Biochemist: Our target is the toxin ParE1 from Flavobacterium sp. J372, possibly just one domain of it. The binder is a nanobody, numbered sequentially along the chain shown.
Target sequence: MQYIISEKATEDLEQIWQYTYLQWSEHQADKYYSLLIQKIELIAQNAAIGRRMDDIKEGYRYLTVGSHIIFYKNSEDEAVTIIRILHQRMDIPNRLKDG
Starting design: EVQLVESGGGLVQPGGSLRLSCAASGRSIRFFSTAWFRQAPGQEREFVAGINIVGDSTLYADSVRGRFTNSRDNSKNTLYLQMNSLRAEDTAVYYCAAMHYASFNGVYDEEDVNYWGQGTLVTVSS
How does the starting design sit?

Structural biologist: ParE toxins belong to toxin–antitoxin systems, in which a partner antitoxin restrains them. Everything here is computed, not measured: a model predicts each interface and scores the change in binding. In the starting pose, CDR1 lies over the target's helices. Binder Arg27 forms salt bridges with target Glu7 and Glu14, Arg30 does so with Glu26 and Asp30, and Phe31 packs among Leu13, Glu14, Trp17 and Tyr33. In CDR2, Val54 rests on Ile37. CDR3 runs along the target's first strand: His100 hydrogen-bonds to Glu7, Thr10 and the backbone of Ile5, Tyr101 meets Gln2 and Ile4, Ala102 pairs backbone to backbone with Tyr3, and Phe104 does the same with Met1.

Biochemist: Trial 1 makes F31T/I53L, in CDR1 and CDR2. Tag the variant: better, worse or tie?

Structural biologist: Worse, and by a wide margin in the prediction, so the starting design remains the best design so far. Phe31 fills a largely greasy site between Leu13, Trp17 and Tyr33, while Ile53 only grazes the target. The variant has no pose reliable enough to compare contacts. Threonine's small, polar side chain probably fills the Phe31 site poorly, but the pair can't be separated.

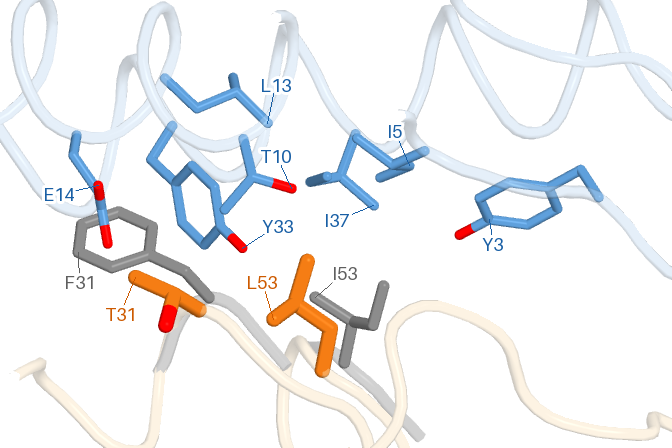
F31T/I53L laid onto the earlier design's pose, near target Leu13, Glu14, Tyr33 and Ile37, with the old side chains gray, the new ones orange and the target's residues blue. The close-ups each come from a single predicted structure, whose polar contacts are dashed; a bond that most other predictions lack is treated as absent in the text.

Biochemist: Trial 2 is Y101N, in CDR3. Does predicted binding get worse or better?

Structural biologist: Worse, most likely, so this substitution is dropped. Tyr101 hydrogen-bonds to target Gln2 and packs on Gln2 and Ile4. Asn101 keeps only faint contact with that strand. Presumably the shorter side chain offers too little surface to cover it.

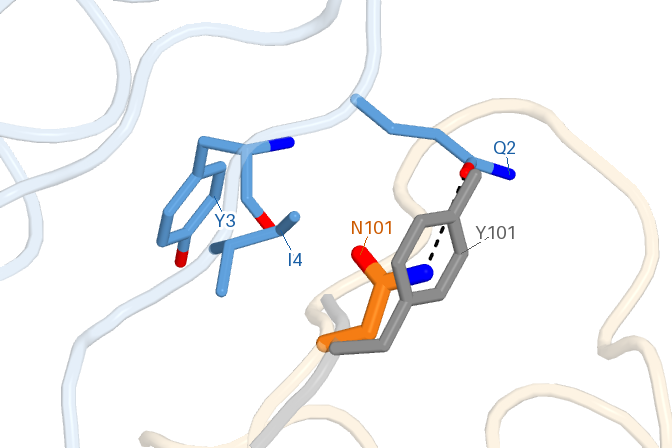
Y101N beside target Gln2, Tyr3 and Ile4.

Biochemist: Trial 3 pairs F31N with F104Y. True or false: it would boost the binder's affinity for the target?

Structural biologist: False; predicted affinity drops sharply, and the starting design stays in front. Phe31 has the helix contacts already described, and Phe104 packs on Met1, Tyr3, Glu41 and Gln45. The variant's pose is too uncertain to show what replaces them. Polar Asn31 is plausibly a poor stand-in for an aromatic ring, though Tyr104 may share the blame.

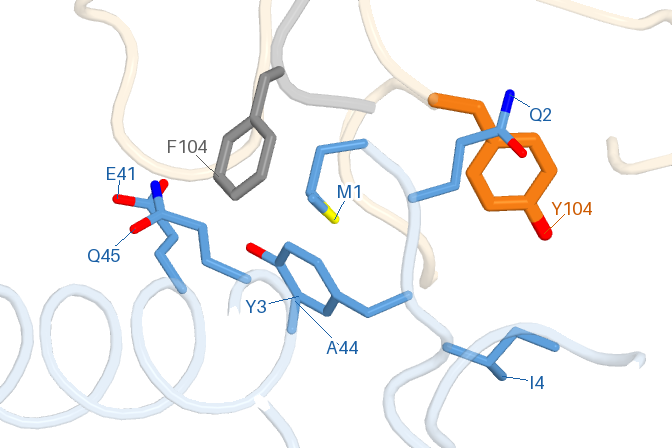
F104Y laid onto the earlier design's pose, near target Met1, Tyr3, Glu41 and Gln45.

Biochemist: Trial 4 is R30Y/F31S, two neighbours in CDR1. Does it push the affinity up or down?

Structural biologist: Down, and far down, by the model's reckoning; neither change is kept. Arg30 bridges to Glu26 and Asp30, packs on Trp17, and uses its backbone to hydrogen-bond to Tyr33. Tyrosine has no positive charge for those acids, and serine has little bulk for the Phe31 site. Either loss could matter, but no dependable pose shows how they divide.

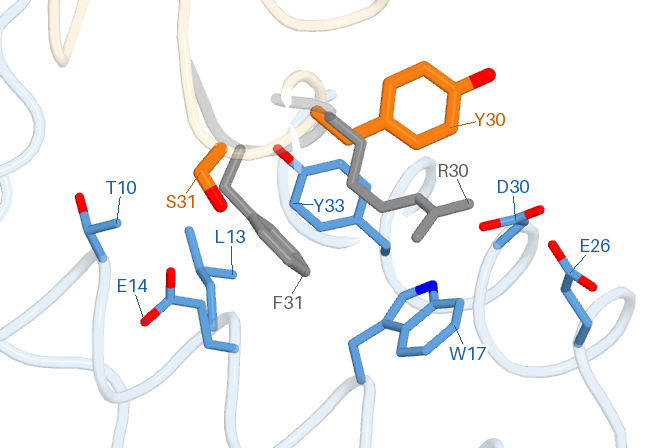
R30Y/F31S laid onto the earlier design's pose, near target Trp17, Glu26, Asp30 and Tyr33.

Biochemist: Trial 5 combines V54F in CDR2 with Y115V in CDR3. Is the predicted effect on interface affinity enhancing, neutral or detrimental?

Structural biologist: Detrimental, strongly so in the prediction, and the best design so far is unchanged. Val54 packs on target Ile37, whereas Tyr115 only brushes Glu7. Phenylalanine is also greasy but much larger, so crowding is possible. Without a trustworthy pose, the contacts don't settle it.

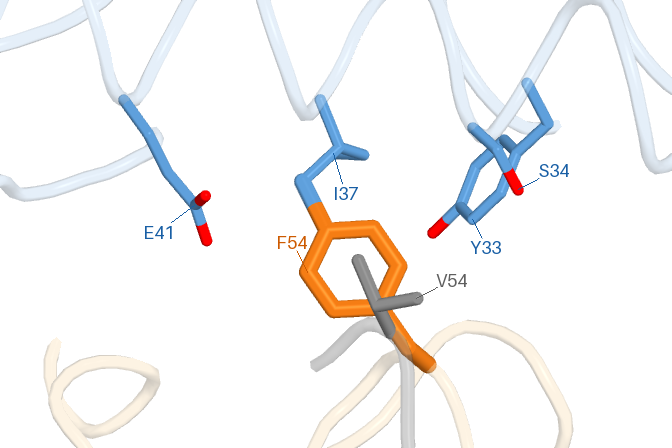
V54F near target Tyr33, Ser34, Ile37 and Glu41.

Biochemist: Trial 6 is F104R, in CDR3. Better, worse or tie?

Structural biologist: Better, as predicted, and it becomes the best design so far. Arg104 keeps the backbone pairing with Met1 and some packing there. It gives up Phe104's packing on Tyr3 and Gln45 but gains a salt bridge with Glu41. A positive side chain beside that acid is the likely advantage.

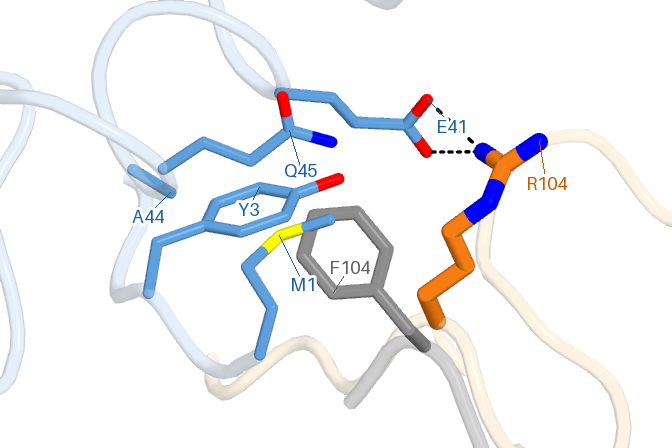
F104R near target Met1, Tyr3, Glu41 and Gln45.

Biochemist: Trial 7 puts H100Y into that Arg104 design. Is predicted binding worse or better?

Structural biologist: Worse, most likely, and by a lot, so His100 stays. His100 hydrogen-bonds to Glu7 and Thr10 and, through both side chain and backbone, to Ile5. Tyr100 still packs on Glu7 and Thr10 but loses all those hydrogen bonds, and Arg27's bridge to Glu7 goes too. The larger tyrosine seems unable to reproduce histidine's polar fit.

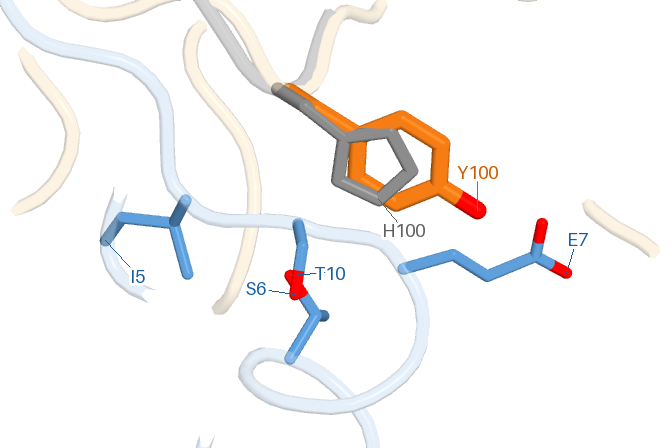
H100Y near target Ile5, Ser6, Glu7 and Thr10.

Biochemist: Trial 8 joins I53F in CDR2 to A102G in CDR3. True or false: it would boost affinity?

Structural biologist: True; affinity is predicted to go up, and both substitutions carry forward. Ile53 packs only on Ile37, while Phe53 also covers Tyr3 and Ile5. Gly102 keeps the backbone pairing with Tyr3 but loses alanine's packing. Arg104 loses its backbone bond with Met1 and now packs on Glu41. The broader aromatic surface at 53 may help, though the trial doesn't isolate it from the glycine.

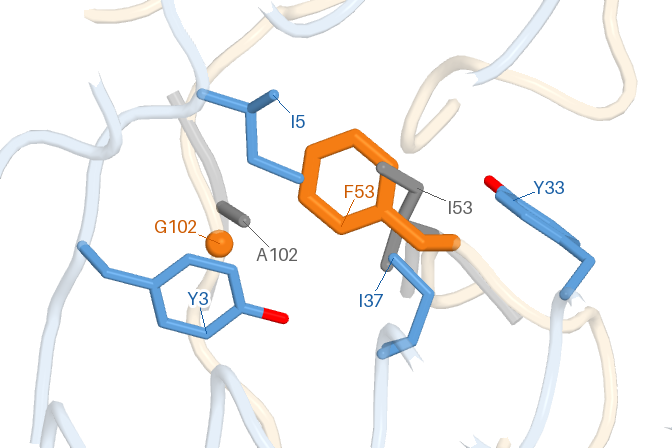
I53F/A102G near target Tyr3, Ile5, Tyr33 and Ile37.

Biochemist: Trial 9 is R27N/V54H, on that new design. Up or down?

Structural biologist: Down, steeply, in the computed ranking; both substitutions are discarded. Arg27 bridges Glu7 and Glu14, and Val54 now packs on Ser34 and Ile37. Asparagine lacks the charge for the two acids, and histidine is more polar than valine. Either could hurt, but the pose is too unsure to apportion the loss.

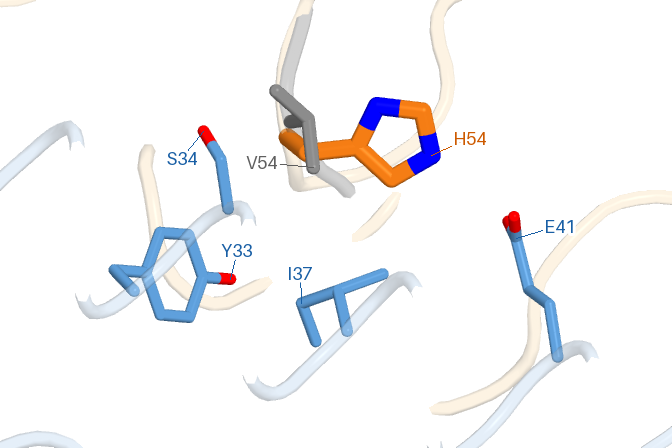
V54H laid onto the earlier design's pose, near target Tyr33, Ser34, Ile37 and Glu41.

Biochemist: Trial 10 is F53W/V54I, both in CDR2. Enhancing, neutral or detrimental?

Structural biologist: Detrimental, and heavily so by prediction; Phe53 and Val54 remain. Trp53 still packs on Tyr3, Ile5 and Ile37, just as Phe53 does. Ile54 keeps Ile37 but loses Ser34, and Phe31 lets go of Leu13. Those losses look modest for so large a drop. Added bulk in a tight site is one possible reason, not an established one.

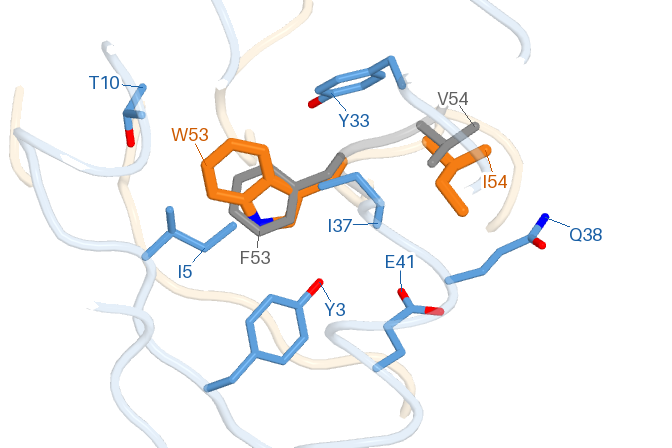
F53W/V54I near target Tyr3, Ile5, Tyr33 and Ile37.

Biochemist: Trial 11 is Y115W, at the CDR3 position that grazes Glu7. Better, worse or tie?

Structural biologist: Tie, in the model's view, and the best design so far is kept as it was. Trp115 has no lasting contact with the target, while Phe32 gains packing on Thr10. Since Tyr115 contributes little contact to begin with, a small effect is unsurprising.

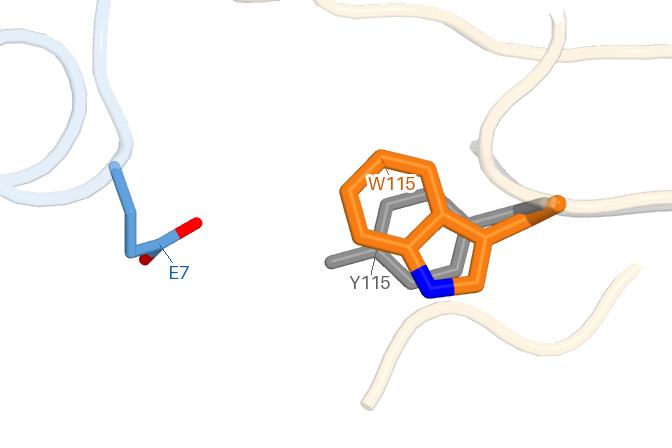
Y115W near target Glu7.

Biochemist: Trial 12 returns to Tyr101, with Y101K. Does predicted binding get worse or better?

Structural biologist: Most likely neither, so Tyr101 is retained. Lys101 loses the hydrogen bond to Gln2 but still packs on Gln2 and Ile4, which Asn101 fails to do. That suggests coverage matters here more than the tyrosine itself. Elsewhere, Gly102's backbone and Asp112 gain hydrogen bonds to Gln2, while Arg104 loses Glu41; these shifts may offset one another.

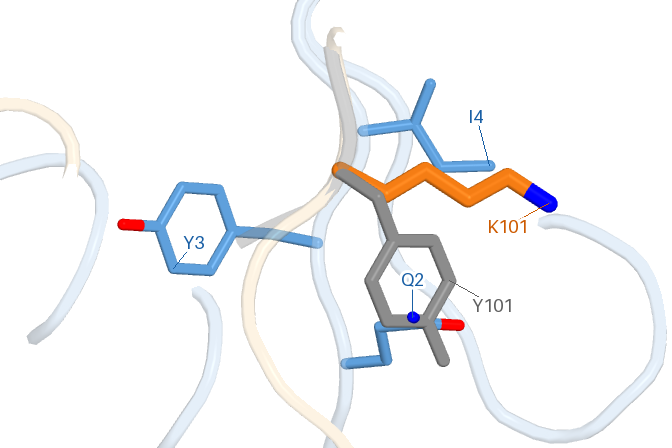
Y101K near target Gln2, Tyr3 and Ile4.

Biochemist: Trial 13 is F53L, alone. True or false: it would boost affinity?

Structural biologist: False; affinity is predicted to go down, and Phe53 stays. Leu53 packs only on Tyr3, losing Ile5 and Ile37, and His100 loses its side-chain hydrogen bond to Ile5's backbone. Leucine is greasy too, but it is smaller and lacks the ring, so it probably spans less of this surface.

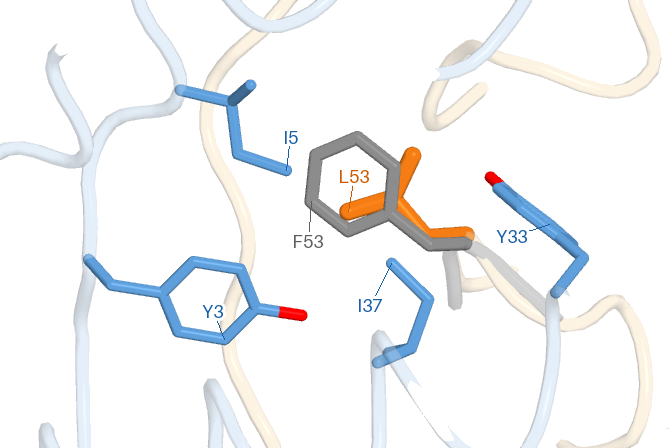
F53L near target Tyr3, Ile5, Tyr33 and Ile37.

Biochemist: Trial 14 is R27Y/R104K, changing an arginine in CDR1 and another in CDR3. Up or down?

Structural biologist: Down, by a large predicted margin, so both arginines are kept. Tyr27 loses the bridges to Glu7 and Glu14. Lys104 makes no steady contact with Glu41 despite its positive charge, and His100 drops its bond to Glu7. Losing charge at 27 is a plausible cause, but the two changes arrive together.

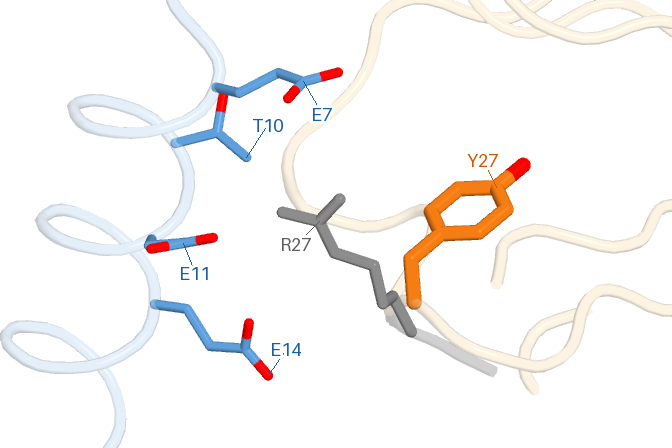
R27Y near target Glu7, Thr10, Glu11 and Glu14.

Biochemist: Trial 15 is R30A/Y101N. Enhancing, neutral or detrimental?

Structural biologist: Detrimental, severely so in the prediction, and nothing is carried forward. Alanine cannot bridge to Glu26 and Asp30, and Asn101 already looks weaker by itself in an earlier background. The combined fall is larger than that one, which hints that Arg30 matters, but no firm pose confirms it.

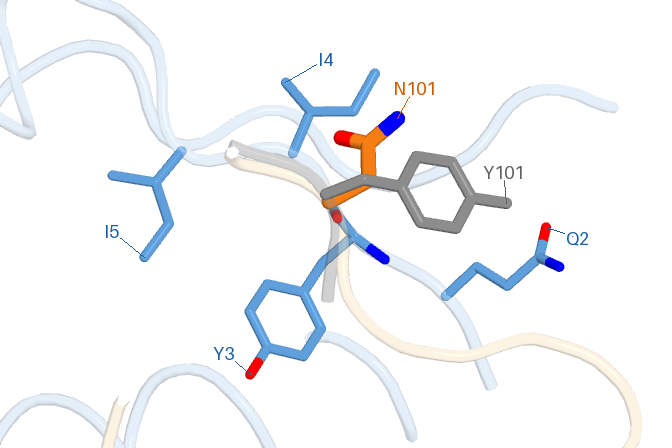
Y101N laid onto the earlier design's pose, near target Gln2, Tyr3 and Ile4.

Biochemist: Trial 16 is R27L, by itself. Better, worse or tie?

Structural biologist: Worse, the model predicts, so Arg27 remains. Leu27 has no steady contact where arginine bridges Glu7 and Glu14. His100 loses Glu7 and Arg104 loses Glu41, while new packing by Phe32 and His100 and an Asp112 bond to Gln2 evidently don't compensate. An uncharged side chain seems ill-suited to two acids.

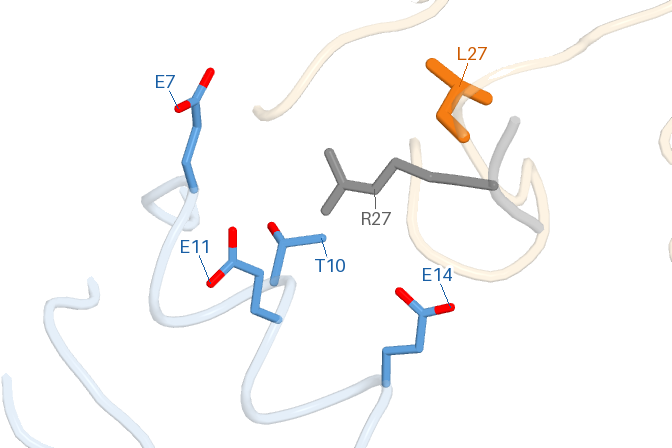
R27L near target Glu7, Thr10, Glu11 and Glu14.

Biochemist: Trial 17 is F32K/R104N. Does predicted binding get worse or better?

Structural biologist: Worse, most likely, and far worse; the best design so far stands. Phe32 only skims Thr10, Glu14 and Tyr33, whereas Arg104 packs on Glu41 and bridges to it. Asparagine has no charge to offer that acid, a likely handicap. With no reliable pose, Lys32's share is unknown.

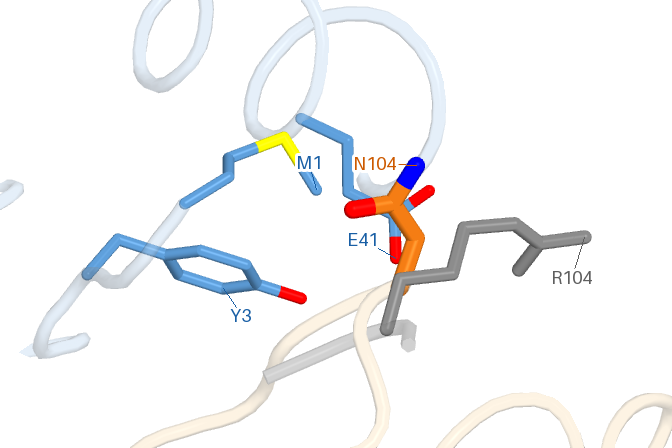
R104N laid onto the earlier design's pose, near target Met1, Tyr3 and Glu41.

Biochemist: Trial 18 is S103T/N105D, flanking Arg104. True or false: it would boost affinity?

Structural biologist: True; affinity is predicted to rise, and both substitutions are adopted. Ser103 only skims Met1 and Tyr3, and Asn105 has no steady contact. Thr103 and Asp105 each gain a side-chain hydrogen bond to Met1's backbone, and Arg104 packs on Met1 again. These added polar contacts probably help, though the pair's shares are unresolved.

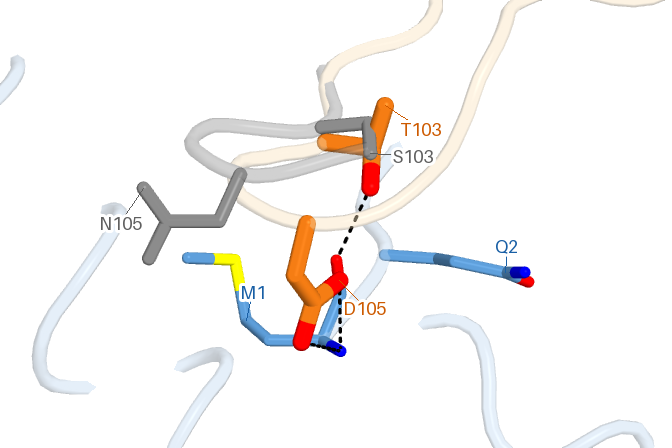
S103T/N105D near target Met1 and Gln2.

Biochemist: Which design is the overall best, and how does it compare with the start?

Structural biologist: It is the one from trial 18, carrying I53F, A102G, S103T, F104R and N105D. It is predicted to bind far better than the starting design, with a confident modelled interface.
Final design: EVQLVESGGGLVQPGGSLRLSCAASGRSIRFFSTAWFRQAPGQEREFVAGINFVGDSTLYADSVRGRFTNSRDNSKNTLYLQMNSLRAEDTAVYYCAAMHYGTRDGVYDEEDVNYWGQGTLVTVSS

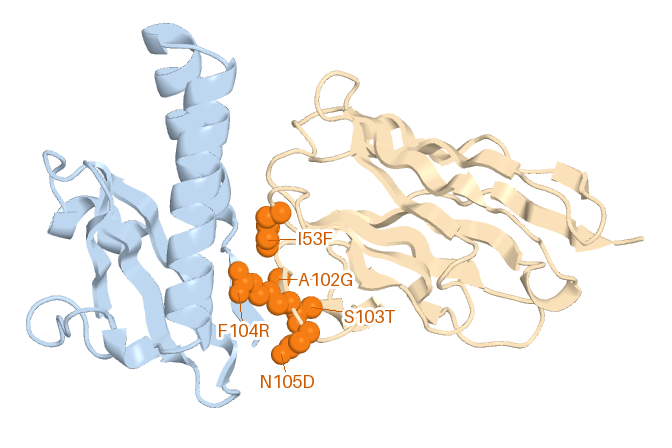
The whole final complex, with the target pale blue, the binder pale orange and the side chains that differ from the start shown as orange spheres.

Biochemist: So what does this target want from a binder?

Structural biologist: The predictions favor positive charge facing its acids. Arg27 suits Glu7 and Glu14, and leucine there is worse even alone. Arg30 probably plays the same part for Glu26 and Asp30, though it is only ever changed alongside another residue. Arg104 beats phenylalanine opposite Glu41; lysine and asparagine fare badly there, but only in pairs.

Greasy surfaces want matching side chains. At 31, keep phenylalanine for Leu13, Trp17 and Tyr33: threonine, asparagine and serine all accompany large losses, always with a second change. At 53, phenylalanine beats leucine over Tyr3, Ile5 and Ile37, while tryptophan is doubtful. At 54, valine is the safe choice, since phenylalanine, histidine and isoleucine all appear in poor pairs.

Along the first strand, keep His100 for its hydrogen bonds; tyrosine is much worse. Position 101 needs reach across Gln2 and Ile4, which tyrosine and lysine provide and asparagine does not. Gly102 preserves the backbone pairing with Tyr3, and Thr103 with Asp105 appears to suit Met1's backbone. What to avoid, then, is uncharged side chains facing the acids, small polar ones in the Phe31 site, and short ones at 101.